Client: A tryptophan on one of this target's helices has an arginine and several lysines for neighbours, and my starting binder lies against it. The target is an NTR domain-containing protein from Mytilus galloprovincialis, and the binder is a 78-residue minibinder.

Target: MAKYSMTYLMSAYILCGVWEMSKMQKRKFCRATFVIRGKVTGGRTLPEFQHKKEEAEFQVYANYKKKVPNVIKVRTDRDACGFSFQKGVEYLMSGTVRRSRYGVIYETNSCLWNDKWQNIKYGTQRKLKSGWFAKKCD

Starting binder: DELDPEDIIDFAIDVAEAILSSPALRELFREFSSDSGAGPGEIAVPVPPLGVRLFINEDERSLRIVTEDGDEVVIDLN

Backbone model:
């Protein structure tokens, strides 16, 4: 009887995969200033004066890091470096905060953690709710 | 330090979800894995690096985690 079956090796491979995924999620979480669960309620293209960025409005359902208002407007680039949000869709989304003379500006891009909530697995949702990612930053 | 009990449970959940998401993996473990501690309808999943035994119930979508000391934790994955 072999000590190490194909199932043992497959289990180790799976664990390695989930470990690498968890590290990637941790990096994205820690890089962001805010991480939320929210639904896109609207959007617009910003005027040229400011590079015609896209702006999506989110109704915030949960905060997993820095607290943000219940409704925020999030800016992103229109090119491949930006993220395309669909109106009416719920997301896990994350971003950075920039101060201007006219208020707080929320921004995101394709390198930050953004995904449809339906794609977020139970284990990841559990880690978000428990603060697991926040404890692992630094 | 690295083996915080909550971390073990979290990775066990991730492993279970990976297997539940793959019909091929479910079939592989169902067919080739055995553990006398497995109950009816459970798939045994050996994960030695975690130091625990995992039993997945596909129909109930639950994970039973058993320590070497025999302690059990049952997680509802729904």
């Amino acid at each position: 009887m072999a000590k190490y079956s194909m199932t043992y090796l497959m289990s180790a491979y799976i664990l390695c995969g989930v470990w690498e995924m968890s590290k990637m999620q941790k990096r994205k979480f820690c890089r962001a200033t805010f991480v939320i669960r929210g639904k896109v309620t609207g959007g617009r293209t910003l005027p040229e004066f400011q590079h015609k960025k896209e702006e999506a409005e989110f109704q915030v359902y949960a905060n997993y890091k820095k607290k943000v208002p219940n409704v925020i407007k999030v800016r992103t680039d229109r090119d491949a470096c930006g993220f395309s949000f669909q109106k009416g869709v719920e997301y896990l989304m994350s971003g950075t905060v920039r101060r201007s003379r006219y208020g707080v500006i929320y921004e995101t891009n394709s390198c930050l953690w953004n995904d449809k909530w339906q794609n977020i697995k139970y284990g990841t949702q559990r880690k978000l709710k428990s603060g697991w990612f926040a404890k692992k930053c630094d | 330090d690295e083996l915080d009990p909550e971390d073990i449970i979290d990775f066990a959940i991730d492993v279970a979800e990976a297997i539940l998401s793959s019909p091929a993996l479910r079939e592989l473990f169902r067919e080739f894995s055995s553990d006398s501690g497995a109950g009816p309808g459970e798939i045994a999943v050996p994960v030695p690096p975690l130091g625990v035994r995992l039993f997945i119930n596909e129909d109930e979508r639950s994970l039973r985690i058993v320590t070497e000391d025999g302690d059990e934790v049952v997680i509802d994955l729904n």

Consultant: That is the target's W132. The binder's first helix runs past it, while its second helix and a loop meet the target's helix around T7 to L15. Every structure here is computed, as is every verdict on whether binding rises, falls or holds. Each design is compared with the best so far, the reference.

Client: Is I13E likely to make the binder stickier?

Consultant: No, likely far less sticky. In the binder's first helix, I13 packs against the target's Y122 and R126. Glutamate forms a salt bridge with R126 but gives up that packing, and the binder's E17 loses hold of the target's K121 and Y122. The charge pair apparently cannot replace the nonpolar contact.

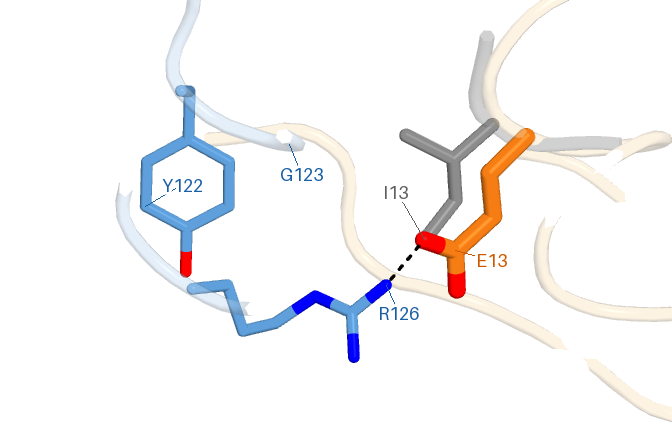
I13E with the target's Y122, G123 and R126, showing the old side chain in gray, the new in orange and target residues in blue. These views use one predicted model apiece and draw its polar contacts as dashes; the text follows the consensus of the predictions, so the two can differ.

Client: How would you characterise the impact of L50F on the bound state?

Consultant: It is predicted to be stabilised, so this becomes the reference. The loop leucine touches the target's L15, whereas phenylalanine reaches its W19, plausibly a good partner for an aromatic ring. The binder's F11 also gains contact with the target's L15.

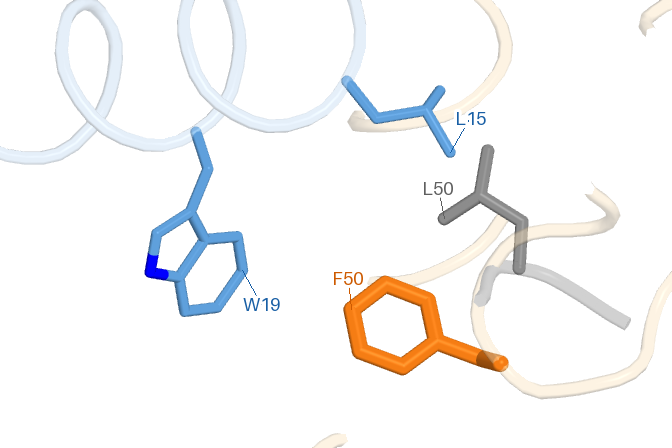
L50F beside the target's L15 and W19.

Client: Could D35E give the binder a tighter hold?

Consultant: No, the modelled hold stays similar, and D35 is retained. This second-helix aspartate forms a salt bridge with the target's K3, and both packs against and hydrogen-bonds to its Y4. Glutamate keeps only the Y4 contacts, suggesting the bridge matters little.

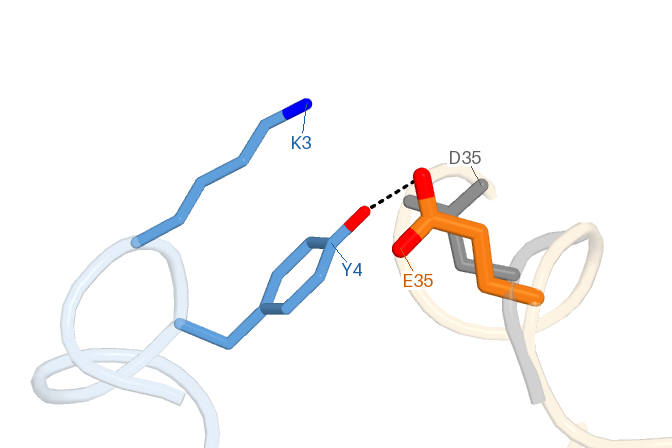
D35E near the target's K3 and Y4.

Client: Does D14Y make the binder stick better?

Consultant: No, predicted binding is much worse. D14, in the first helix, touches the target's V18 and pairs with its K127. Tyrosine reaches further, adding the target's M21, G123 and T124 and hydrogen bonds to Q25 and T124. The lost salt bridge seems to outweigh all that.

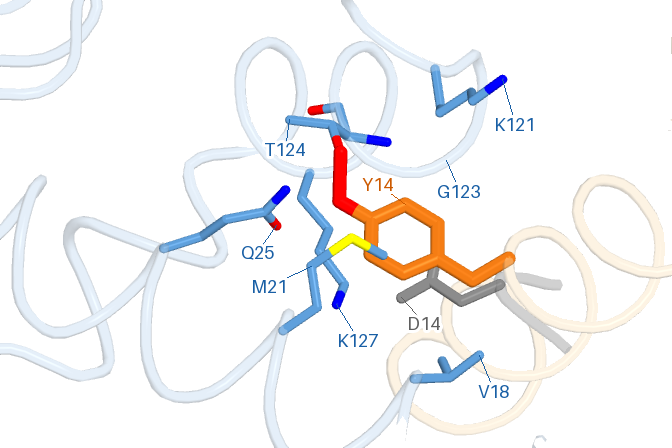
D14Y among the target's V18, M21, Q25, T124 and K127.

Client: Is it true that E17Y+P46T would leave binding unaffected?

Consultant: No, computed binding drops sharply. In the first helix, E17 hydrogen-bonds to the backbone of the target's Y122 and G123, which tyrosine merely rests against. The loop's P46 sits on the target's T7, Y8 and S11, whereas threonine only grazes L15. The whole binder shifts, and the blame cannot be divided between the mutations.

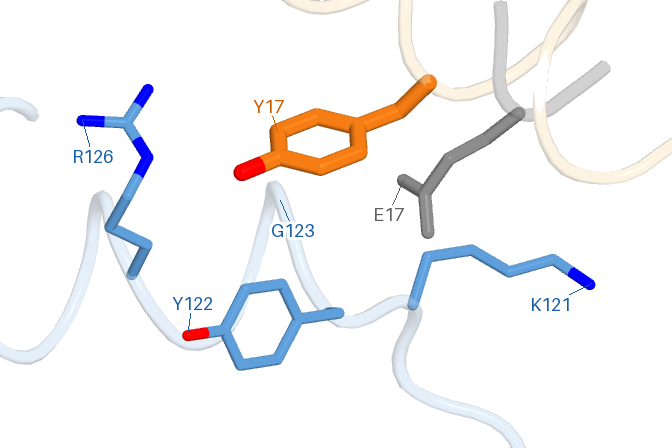
E17Y by the target's K121, Y122, G123 and R126.

Client: Is L3V+F29H likely to be stickier?

Consultant: No, likely less sticky. Near the binder's N-terminus, L3 touches the target's W19, but the shorter valine finds no lasting partner. In the second helix, F29 lies on the target's T7 and S11, which the more polar histidine only brushes. Either loss could be responsible.

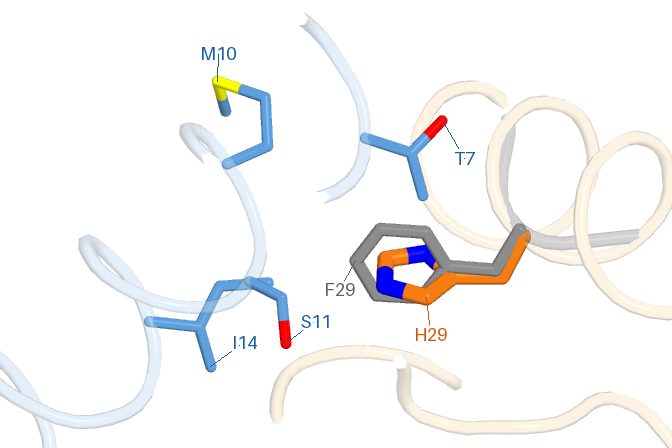
F29H facing the target's T7, M10, S11 and I14.

Client: What does L28F do to the bound state?

Consultant: The prediction has it destabilised, so the reference stands. In the second helix, phenylalanine keeps leucine's contacts with the target's T7 and M10 and adds M6. Elsewhere, contacts are both gained and lost, with the binder's F32 leaving the target's Y4, so there is no clear explanation.

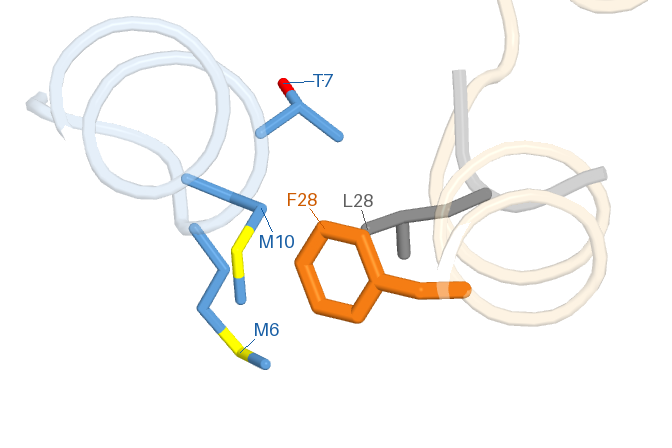
L28F against the target's M6, T7 and M10.

Client: Could V15F tighten the hold?

Consultant: No, a far looser hold is expected. The first-helix valine fits against the target's L15 and V18, while phenylalanine lies on S11, I14 and L15. The binder's F11 loses packing, and its V47 loses a backbone hydrogen bond to the target's S11. The ring probably crowds its neighbours.

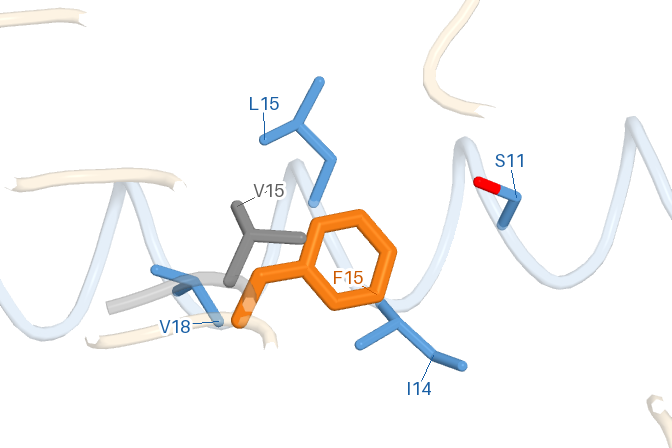
V15F with the target's S11, I14, L15 and V18.

Client: Does P46F improve binding?

Consultant: No, it makes modelled binding much worse. Phenylalanine touches the target's T7, and its backbone hydrogen-bonds to S11, but proline's packing on Y8 and S11 disappears. Proline's compact, rigid ring may be what seats this loop.

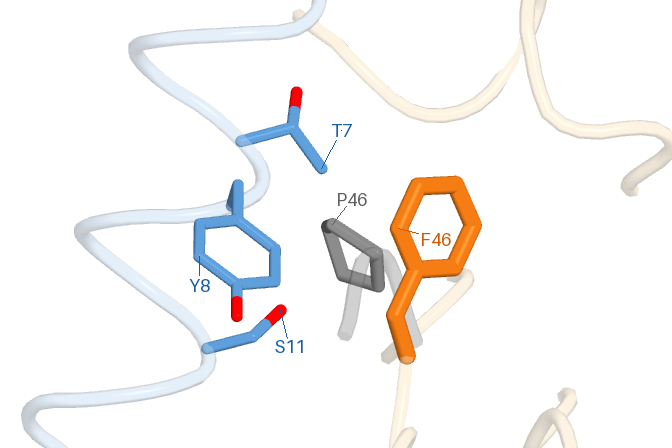
P46F beside the target's T7, Y8 and S11.

Client: Would P46R leave binding unaffected?

Consultant: No, predicted binding falls steeply. Arginine abandons proline's patch and hardly reaches the target's L15. As with phenylalanine, the binder's L25, F29 and F32 each lose a contact, so changing this loop residue seems to unsettle the second helix too.

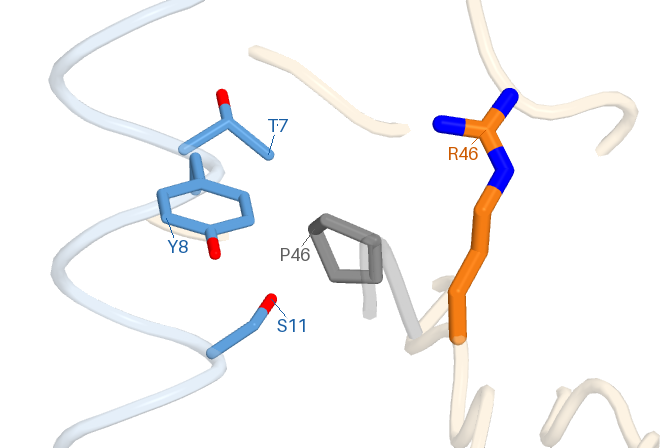
P46R near the target's T7, Y8 and S11.

Client: Is V15N likely to make the binder stickier?

Consultant: No, likely far less sticky. No reliable bound arrangement emerges, so I cannot describe new contacts. Valine's partners, the target's L15 and V18, are hydrophobic and would presumably leave asparagine's amide short of hydrogen bonds.

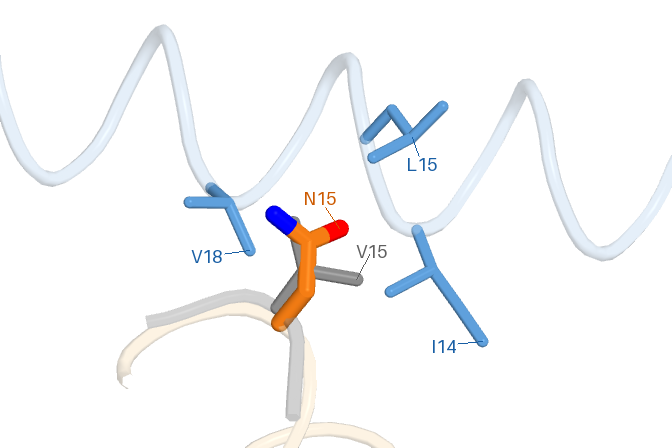
V15N with the target's I14, L15 and V18.

Client: How does D14L affect the bound state?

Consultant: It is computed to be destabilised. Leucine keeps contact with the target's V18 and adds G123, but cannot form the salt bridge to K127. As with tyrosine, extra packing appears a poor trade for the charge.

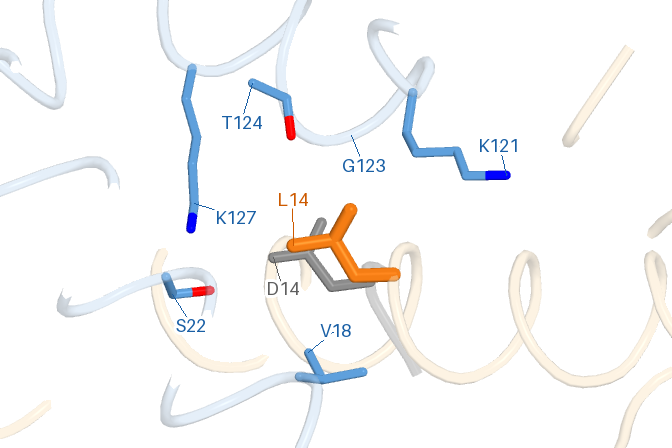
D14L among the target's V18, G123 and K127.

Client: Could D35N give a tighter hold?

Consultant: No, the expected hold is similar, and the reference is unchanged. Asparagine loses the bridge to the target's K3 and the hydrogen bond to Y4, which it scarcely touches. Together with D35E, this suggests the position contributes little.

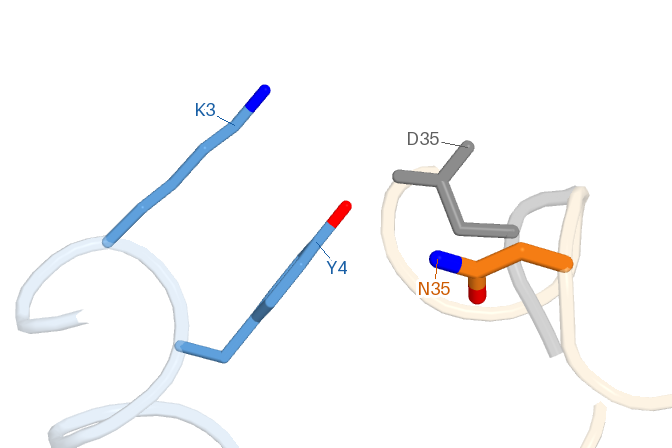
D35N near the target's K3 and Y4.

Client: Does D10F+L28F make the binder stick better?

Consultant: Yes, predicted binding improves, and both mutations join L50F in the reference. The first-helix D10 forms a salt bridge with the target's R126 and touches K127. Phenylalanine packs against both and against W132, and the binder's E6 gains contact with W132 too. F28 again adds the target's M6. Since L28F alone fares worse, the gain probably comes from D10F or from the pairing. An aromatic ring can suit both tryptophan and the long stems of basic side chains.

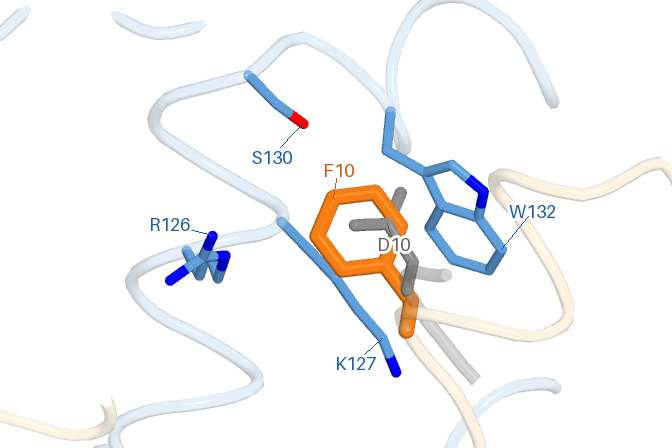
D10F with the target's R126, K127, S130 and W132.

Client: Is it true that D14F would leave binding unaffected?

Consultant: No, computed binding drops sharply, and there is no trustworthy bound structure to inspect. Phenylalanine removes the charge that pairs with the target's K127, a likely cause given the tyrosine and leucine results.

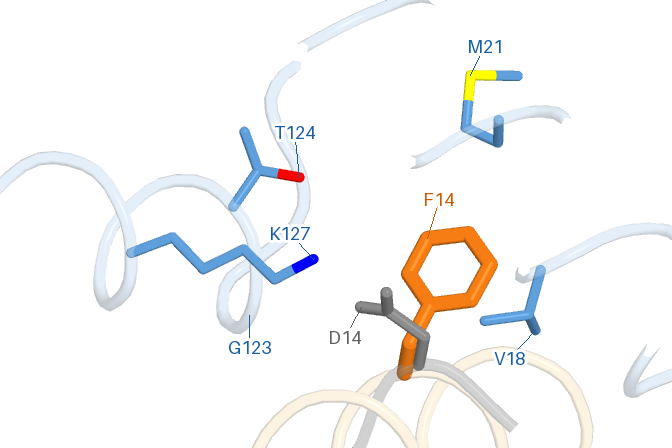
D14F by the target's V18, M21, T124 and K127.

Client: Is D14E likely to make the binder stickier?

Consultant: Yes, likely stickier, and it becomes the reference. Glutamate leaves the target's V18 but keeps the salt bridge to K127 and also packs against that lysine, perhaps thanks to its extra methylene. Farther away, the binder's E31 gains a salt bridge to the target's K3.

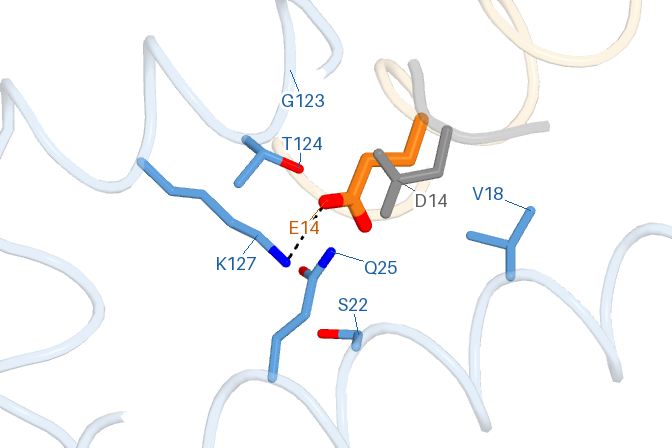
D14E among the target's V18, Q25, T124 and K127.

Client: How would you characterise the impact of F29D on the bound state?

Consultant: It is predicted to be destabilised, so F29 stays. Here the phenylalanine covers the target's T7, M10, S11 and I14, whereas aspartate makes only glancing contact with T7. A short, charged side chain seems ill suited to this uncharged patch.

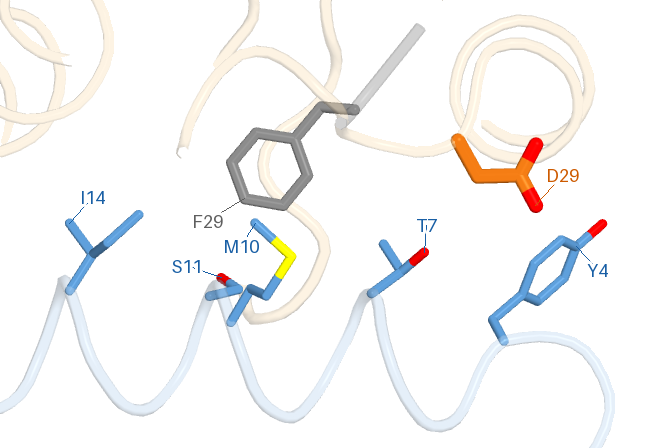
F29D facing the target's T7, M10, S11 and I14.

Client: Which design is best overall?

Consultant: The one carrying D10F+D14E+L28F+L50F. Its predicted binding is far better than the starting binder's, and its interface is modelled with confidence.

Final binder: DELDPEDIIFFAIEVAEAILSSPALREFFREFSSDSGAGPGEIAVPVPPFGVRLFINEDERSLRIVTEDGDEVVIDLN

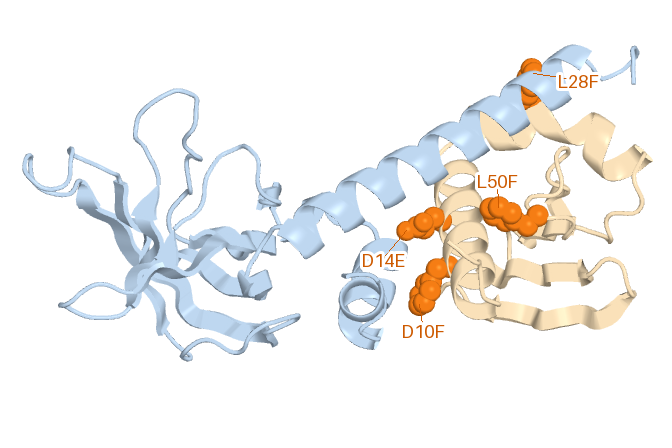
The final complex, with the target in pale blue, the binder in pale orange and side chains that differ from the start as orange spheres.

Client: What does this target want from a binder?

Consultant: The predictions favor nonpolar side chains of the right size along the target's helix from T7 to W19. On the binder, that means a small valine at 15, a rigid proline at 46 and phenylalanines at 29 and 50. F28 is supported only alongside F10.

Around the target's R126, K127 and W132, they favor a mixture: an aromatic ring at binder position 10, isoleucine at 13 and an acid at 14, preferably glutamate. The binder's E17 hydrogen-bonds to the target's backbone and is worth keeping, though its replacement is never judged alone. Binder position 35 tolerates glutamate or asparagine.

They argue against bulky or polar residues at binder position 15, replacing proline at 46, removing the charge at 14, and trading nonpolar packing for an acid at 13 or 29.